Antibody edits against a Streptomyces ATP/GTP-binding protein

The starting design is an antibody Fv that sits across several β-strands of its target, an ATP/GTP-binding protein from Streptomyces. All structures and outcomes here are model predictions, not experimental measurements.

Target: MPVYLWTERGPETYGPNVASASAGGITVTATAKVARIVWQMGDGKTVTCTTPGTPYKASYGTKSSPDCGHRYAKPSTAGSGTYHVVATSTWTIDWQATTGQAGQMSQTRQSAVDIRVGELQAVGS

Starting design: VH: EVQLVQSGAEVKKPGSSVKVSCKASGGTFVIYIFSWVRQAPGQGLEWMGAIMAILGIRNYAQKFQGRVTITADESTSTAYMELSSLRSEDTAVYYCARLEPSGGYFAYWGQGTLVTVSS VL: NFMLTQPHSVSESPGKTVTISCTRSSGSIGDSSLQWYQQRPGSAPTTVIYEYKKRPSGVPDRFSGSIDSSSNSASLTISGLKTEDEADYYCQSYDIFTSDRIFGGGTKLTVL

Computed backbone of the complex, before any changes:
Amino acid sequence: MPVYLWTERGPETYGPNVASASAGGITVTATAKVARIVWQMGDGKTVTCTTPGTPYKASYGTKSSPDCGHRYAKPSTAGSGTYHVVATSTWTIDWQATTGQAGQMSQTRQSAVDIRVGELQAVGS
Amino acid sequence: EVQLVQSGAEVKKPGSSVKVSCKASGGTFVIYIFSWVRQAPGQGLEWMGAIMAILGIRNYAQKFQGRVTITADESTSTAYMELSSLRSEDTAVYYCARLEPSGGYFAYWGQGTLVTVSS
Amino acid sequence: NFMLTQPHSVSESPGKTVTISCTRSSGSIGDSSLQWYQQRPGSAPTTVIYEYKKRPSGVPDRFSGSIDSSSNSASLTISGLKTEDEADYYCQSYDIFTSDRIFGGGTKLTVL
């Protein structure tokens, strides 16, 4: 059964998010956005997505996601009853200082959900 | 003038931890990205992670995730790298380096700190 | 993360020209900035090339960098070789998704 992997497109879920910090009379402005999401599907497989994904709609039926999805080989009832799904987002932070310097850093953030598979599924982060 | 001065050589036993310091002078510490790079004897350079203090950002290379902690003390302009659960394979020279933001390269390197892990 | 592959060693006579390659395993060599470092025995590395082709102040113009999209590689070229150029040379880039800094395996240059 296909599972659609997606996240909301907002400043705190996918970016862009803009923030500033100051120390010693210097201000740094940073813009953070998700560069990729690595989904650990709970069946030993991973899916890497570079988009926020496509939310599932009933009109899609059994079609695979066009950009971010997974098909489980077995329903979750064949094992522990659920698959434990972990999403790890990599946020790219582009920064610029009032001194004229600029650069890039990254950070990761995780979320998790347990899902039952035997029907059409959509997984949000 | 920019200088990075590291703490002295250390001898450690397997299973222990080491914490190496890197004191920076000649610039505004908090806005720069400081990286740690190691080099085992006769081997190449290996990036371990980085910190940017003003934004509170820390990155760790996948290989070292869970064993390395990189911190900074703004009041002393000092970056630190701590590596735990040491093995003989962690015997290396550990460098701190400051990333030049405009060019994306490591313009300034500390002198290196030899860490020897032996039983 | 991708890998950067360099030859293990190269050698050439004084006054001649040597080229050291750096091949990226996945993604494009042009996706992220690439640097070259020189390391003499017992010393910390120093930068000889940044952003593929640029030289820091104080680096002689006989050091040059190039990029080749078709082979997915960058190259360091040292002309007019001097015995002082004998060192290990590393290319370095970064993964735009993780910001991991990736070093090549290094090349030992011998000047005979």
């Amino acid at each position: 059964m296909p599972v659609y992997l997606w996240t909301e497109r907002g400043p705190e879920t996918y970016g862009p998010n803009v923030a500033s910090a100051s120390a010693g009379g210097i201000t740094v402005t940073a813009t953070a956005k998700v560069a990729r999401i690595v989904w650990q599907m709970g069946d030993g497989k991973t899916v890497t997505c570079t988009t926020p994904g496509t939310p599932y709609k009933a009109s899609y039926g059994t079609k695979s996601s066009p950009d971010c999805g997974h098909r489980y080989a077995k329903p979750s009832t064949a094992g522990s009853g659920t698959y434990h799904v972990v999403a790890t987002s990599t946020w790219t932070i582009d920064w610029q200082a009032t001194t004229g310097q600029a650069g890039q850093m990254s950070q990761t953030r995780q979320s998790a959900v347990d899902i039952r598979v035997g029907e059409l599924q959509a997984v949000g982060s | 003038e920019v200088q990075l001065v590291q703490s002295g050589a250390e001898v450690k036993k397997p299973g222990s931890s080491v914490k190496v310091s890197c004191k920076a002078s000649g610039g505004t510490f908090v806005i720069y990205i400081f990286s740690w790079v190691r080099q085992a004897p006769g081997q190449g350079l290996e990036w371990m992670g980085a910190i940017m203090a003003i934004l509170g950002i820390r990155n760790y290379a996948q290989k070292f995730q869970g064993r390395v902690t990189i911190t900074a003390d703004e009041s002393t302009s000092t970056a630190y790298m701590e590596l735990s659960s040491l093995r003989s394979e962690d015997t290396a020279v550990y460098y701190c380096a400051r990333l030049e933001p405009s060019g994306g390269y490591f313009a300034y390197w500390g002198q290196g700190t030899l860490v020897t892990v032996s039983s | 993360n991708f890998m950067l592959t360099q030859p293990h060693s190269v050698s050439e006579s004084p006054g001649k020209t040597v080229t050291i390659s750096c091949t990226r395993s996945s993604g494009s060599i042009g996706d992220s900035s690439l640097q070259w470092y020189q390391q003499r025995p017992g010393s910390a590395p120093t930068t000889v090339i940044y952003e593929y082709k640029k030289r820091p102040s104080g680096v002689p113009d006989r050091f040059s960098g190039s990029i080749d999209s078709s082979s997915n590689s960058a190259s360091l070229t040292i002309s007019g070789l001097k015995t002082e150029d004998e060192a290990d040379y590393y290319c370095q880039s970064y993964d735009i998704f993780t910001s991991d800094r990736i070093f090549g395996g290094g090349t030992k240059l011998t000047v005979l």

HC and LC mark the binder's heavy and light chains, each numbered sequentially. In CDR-H2, HC Met52, Ile54, Leu55 and Ile57 cover a hydrophobic patch that includes target Val28, Ile93, Trp95 and Met105. CDR-H1 reaches target Ile26 and Gln101, CDR-H3 meets target Trp95, and CDR-L3 lies against target Ala35, Arg36 and Ser106. Each mutant is built from and compared with the best design so far, called the reference.

1. What does HC Ile33Gln/LC Ile96Phe do? Result: Predicted affinity increases, and this mutant becomes the reference. In CDR-L3, LC Ile96 only grazes the target, whereas Phe96 rests on target Ala35, Thr90 and Thr92 and hydrogen-bonds through its backbone to target Ser106. HC residue 33 contacts target Met105 either way. The broader ring probably helps, though the edits are not separated.

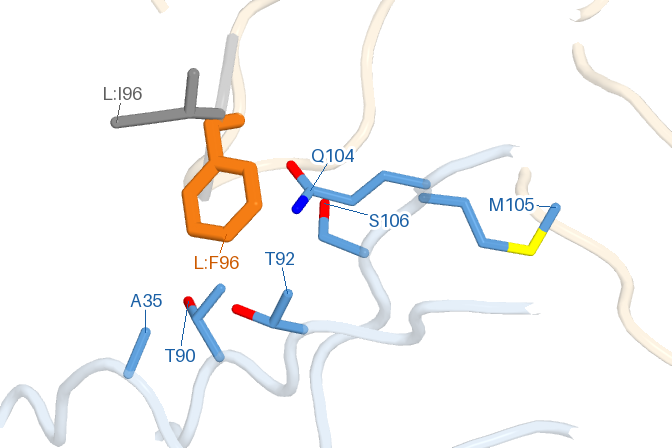
LC Ile96Phe near target Ala35, Thr90, Thr92 and Ser106, with the old binder overlaid on the new pose (old side chain gray, new orange, target blue). The close-ups each come from a single predicted structure, whose polar contacts are dashed; the text follows the consensus of the predictions, so the two can differ.

2. How does HC Ile57Tyr/HC Pro101Asn fare? Result: It is predicted to bind more tightly, and both edits are carried forward. HC Tyr57 keeps isoleucine's contacts with target Ile93, Met105 and Gln107 and adds a hydrogen bond to the target Ser106 backbone. A ring with a hydroxyl plausibly suits this partly greasy, partly polar spot. In CDR-H3, HC Asn101 touches target Trp95 as proline does, and may also contribute.

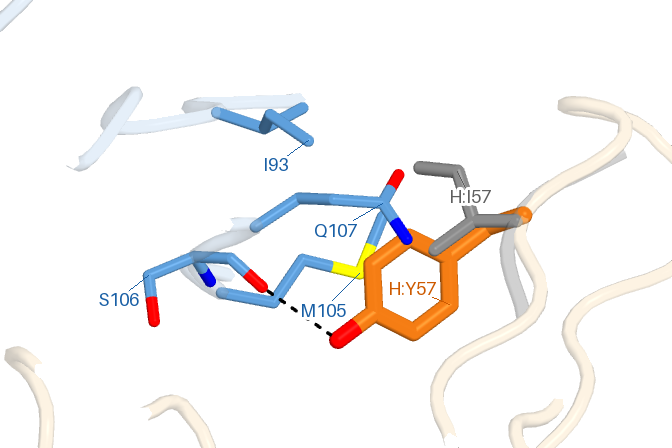
HC Ile57Tyr beside target Ile93, Met105, Ser106 and Gln107.

3. What follows from HC Ile31Leu/HC Ile54Tyr/HC Tyr57Phe? Result: Predicted affinity decreases sharply, and the reference stays. The mutant cannot be placed reliably, so its contacts are unknown. In the reference, HC Ile31 touches target Ile26, and HC Ile54 lies against target Ala21, Ser22, Ala23 and Val28. Tyrosine may be too bulky there, and HC Phe57 lacks the hydroxyl needed to bond to target Ser106.

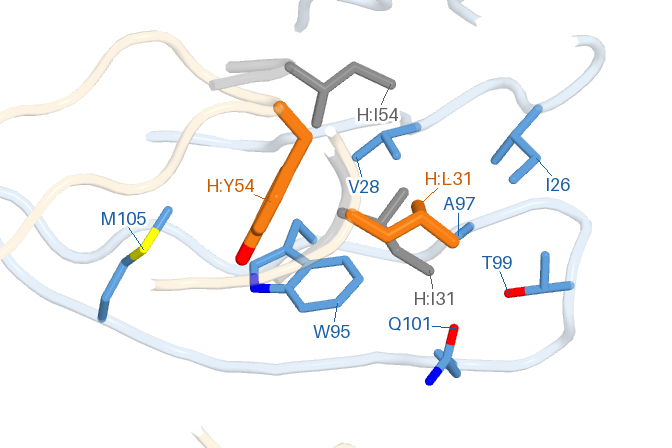
HC Ile54Tyr/HC Ile31Leu, overlaid on the reference pose near target Ile26, Val28 and Trp95.

4. What about HC Leu55Gln/LC Tyr94Trp? Result: The pair is predicted to weaken binding greatly and is dropped. No trustworthy pose emerges. Polar glutamine may suit target Val28, Ala30 and Trp95 less well than HC Leu55 does. In CDR-L3, tryptophan may also fail to reproduce the hydrogen bonds from LC Tyr94 to target Ser106.

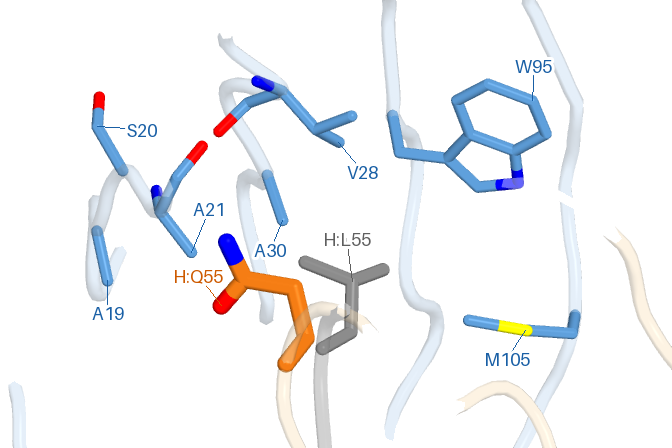
HC Leu55Gln, overlaid on the reference pose near target Val28, Ala30 and Trp95.

5. What does HC Tyr57Asn/LC Ser99Ala do? Result: It is predicted to be tolerated, without gain, so the reference stands. HC Asn57 loses target Ile93 and the Ser106 bond, but keeps Met105 and hydrogen-bonds to Gln107. In CDR-L3, LC Ala99 trades serine's bonds to target Ser106 and Gln107 for simple contact with Ser106. New bonds from HC Asn59 to those same residues may compensate.

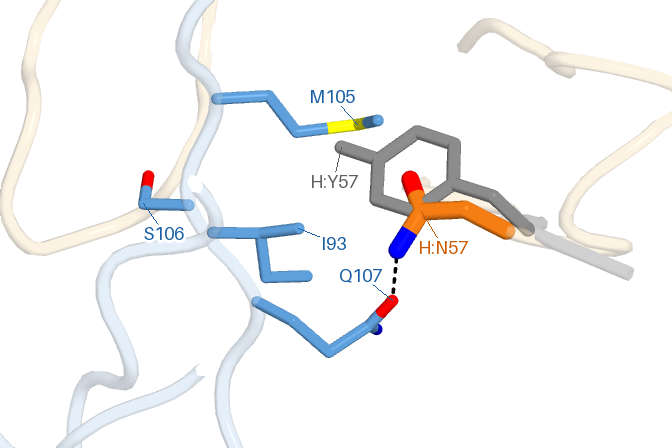
HC Tyr57Asn beside target Ile93, Met105, Ser106 and Gln107.

6. How does HC Thr28Ile/HC Tyr57Asn fare? Result: It is predicted to bind far more weakly and is set aside. Its placement is uncertain. Since HC Asn57 is tolerated in mutant 5, suspicion falls on replacing HC Thr28, a small polar CDR-H1 residue touching target Ile26. However, asparagine might behave differently without the accompanying LC Ser99Ala.

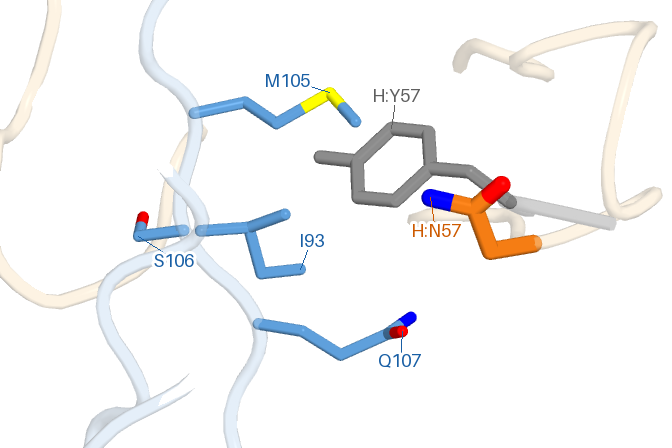
HC Tyr57Asn, overlaid on the reference pose near target Met105 and Gln107.

7. What follows from HC Thr28Met/HC Leu55Ser? Result: These edits are predicted to be very damaging, and neither is kept. With no dependable structure, either could be responsible. Methionine lengthens the side chain beside target Ile26, while small, polar serine probably leaves target Val28, Ala30 and Trp95 poorly covered.

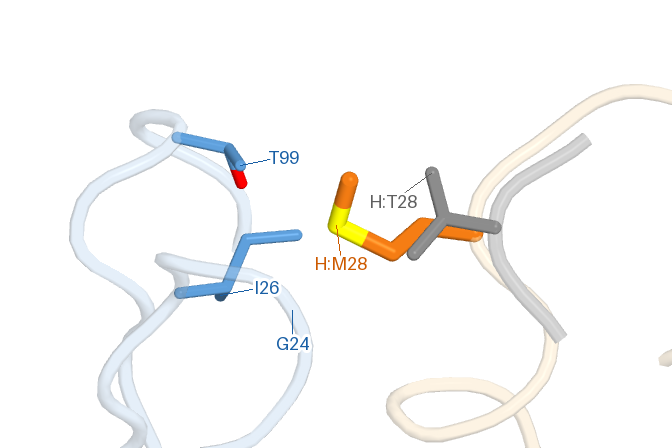
HC Thr28Met, overlaid on the reference pose near target Gly24, Ile26 and Thr99.

8. What about HC Gln33Ile/LC Phe96Leu? Result: Predicted affinity decreases, so the reference remains. LC Leu96 bonds through its backbone to target Thr90 but gives up phenylalanine's packing against target Thr90, Thr92, Gln104 and Ser106, along with the Ser106 bond. Neighboring LC Phe97 and Ser99 lose hydrogen bonding too. HC residue 33 only brushes target Met105 in either form, which points to the missing ring as the likelier cause.

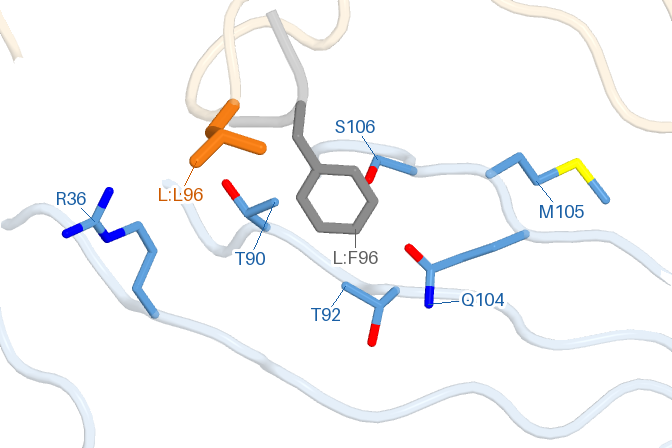
LC Phe96Leu beside target Thr90, Thr92, Gln104 and Ser106.

9. What does HC Tyr32His/LC Ser99Ala do? Result: Predicted affinity is essentially unchanged, and the edits are not adopted. In CDR-H1, HC His32 loses tyrosine's hydrogen bond to target Gln101. LC Ala99 again touches target Ser106 but forfeits the bonds to it and to Gln107. These bonds seem to add little, perhaps because water can satisfy the same groups.

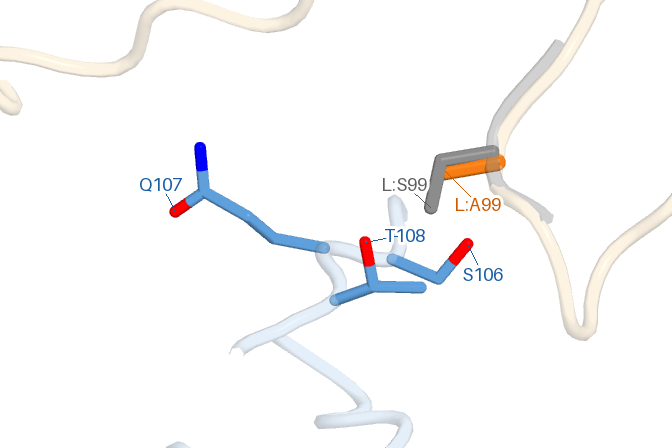
LC Ser99Ala beside target Ser106, Gln107 and Thr108.

10. How does HC Ile31Val/HC Leu55Tyr/LC Phe96His fare? Result: The combination is predicted to weaken binding severely and is discarded. No reliable pose shows why. Valine shortens the reach toward target Ile26, tyrosine may crowd leucine's place by target Val28 and Trp95, and histidine offers target Thr90 and Thr92 a smaller, more polar ring.

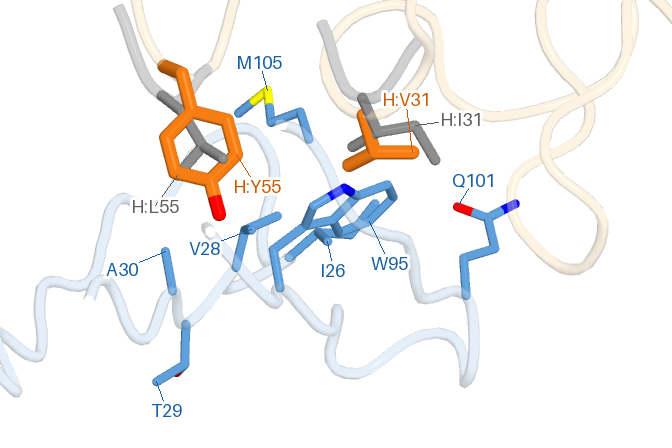
HC Leu55Tyr/HC Ile31Val with target Ile26, Val28, Ala30 and Trp95.

11. What follows from HC Thr28Trp/HC Met52Trp/HC Tyr57Trp? Result: This mutant is predicted to bind more weakly, and the reference holds. The binder sits differently. HC residue 28 moves from target Ile26 to Val28, Trp95, Ala97 and Gln101. HC residue 52 exchanges target Trp95 for Ile93, and HC residue 57 leaves target Met105 and Ser106 for Ala32, Trp91 and Arg109. The large rings probably do not all fit the earlier arrangement.

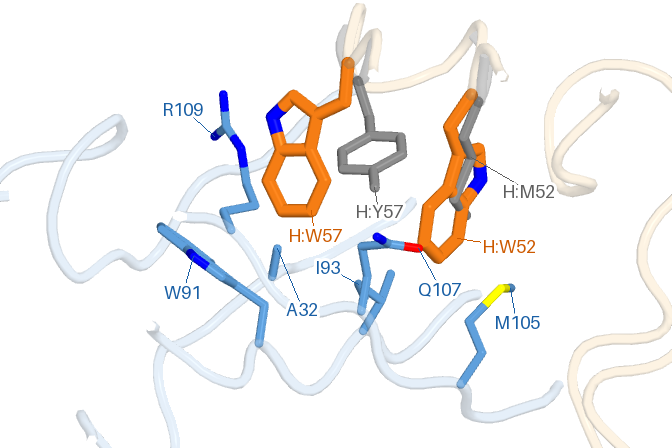
HC Tyr57Trp/HC Met52Trp near target Trp91, Ile93 and Met105, with the old binder overlaid on the new pose.

12. What about HC Val30Ile/HC Tyr32His? Result: The pair is predicted to be tolerated but no better, and is not kept. HC Ile30 touches target Ala23 just as valine does, and HC His32 again lacks the bond to target Gln101. HC Thr28 slips off target Ile26, and HC Ile54 off target Ser22 and Ala23, suggesting that these contacts are dispensable.

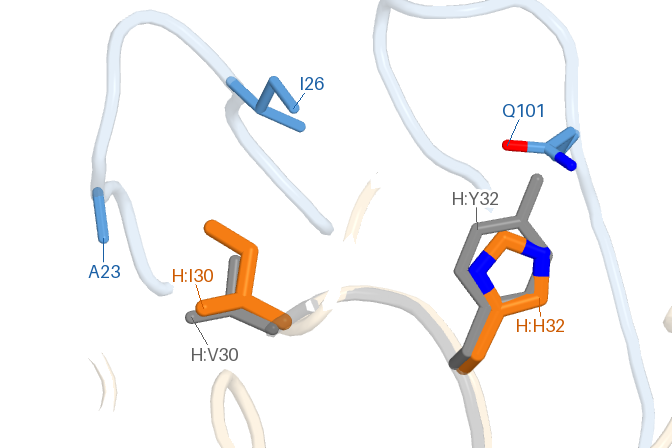
HC Val30Ile/HC Tyr32His beside target Ala23, Ile26 and Gln101.

13. What does HC Arg58Ile/HC Asn101Gly/LC Thr98Ala do? Result: It is predicted to strengthen binding and becomes the reference. HC Gly101 gives up asparagine's contact with target Trp95, but adjacent HC Ser102 gains a backbone-to-backbone hydrogen bond with target Gln104, possibly through glycine's flexibility. HC Ile31 also reaches target Val28, while contacts with target Ala23 and the Gln101 bond disappear. HC residue 58 keeps its backbone bond to target Gln107, and LC residue 98 still only skims target Thr108, so contacts do not reveal what those edits contribute.

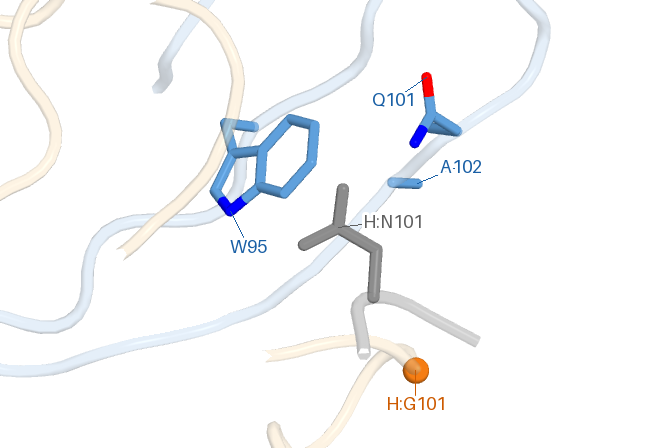
HC Asn101Gly beside target Trp95, Gln101 and Ala102.

14. How does HC Tyr57Glu/LC Ser99Gln fare? Result: Predicted affinity decreases steeply, and the reference is retained. The pose is unresolved. Glutamate would replace a ring with a charge beside hydrophobic target Ile93 and Met105. Glutamine may be too long for serine's place against target Ser106 and Gln107, where alanine is tolerated.

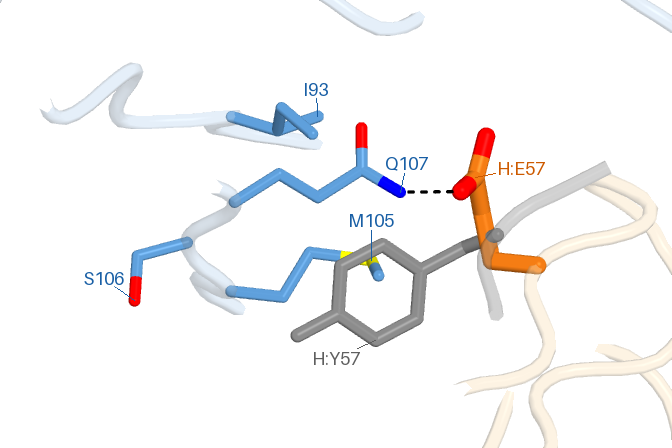
HC Tyr57Glu, overlaid on the reference pose near target Ile93 and Met105.

The best design overall is mutant 13, which carries the edits of mutants 1 and 2 as well as its own. It is predicted to bind far more tightly than the starting design.

Final design: VH: EVQLVQSGAEVKKPGSSVKVSCKASGGTFVIYQFSWVRQAPGQGLEWMGAIMAILGYINYAQKFQGRVTITADESTSTAYMELSSLRSEDTAVYYCARLEGSGGYFAYWGQGTLVTVSS VL: NFMLTQPHSVSESPGKTVTISCTRSSGSIGDSSLQWYQQRPGSAPTTVIYEYKKRPSGVPDRFSGSIDSSSNSASLTISGLKTEDEADYYCQSYDFFASDRIFGGGTKLTVL

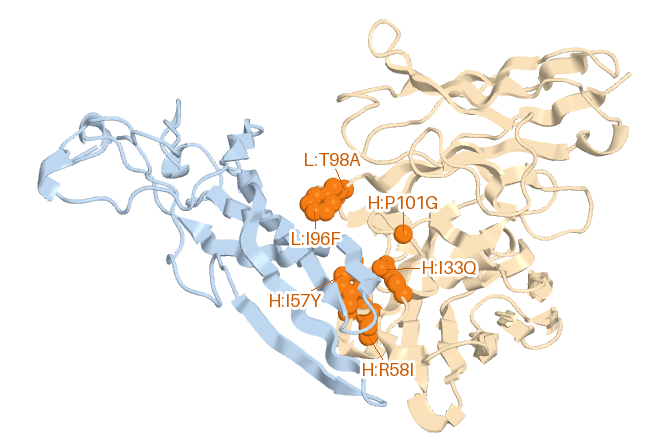
The final complex, with the target pale blue, the binder pale orange and side chains that differ from the start as orange spheres.

The predictions favor a binder that covers the target's hydrophobic patch and hydrogen-bonds along its Gln104 to Gln107 strand. Medium-sized nonpolar side chains supply the cover: HC Ile31, Met52, Ile54 and Leu55. Aromatic rings at HC Tyr57, LC Tyr94 and LC Phe96 line the strand, LC Phe97 meets target Arg36 and Thr90, and a flexible HC Gly101 may let the CDR-H3 backbone join in. LC position 99 appears to prefer a small residue, while the bond from HC Tyr32 seems optional.

Because edits always come in groups, these assignments remain inferences. The predictions disfavor mutants that put polar or bulky residues at HC 55, a negative charge at HC 57, larger residues at HC 28 or HC 54, or several tryptophans into the interface at once.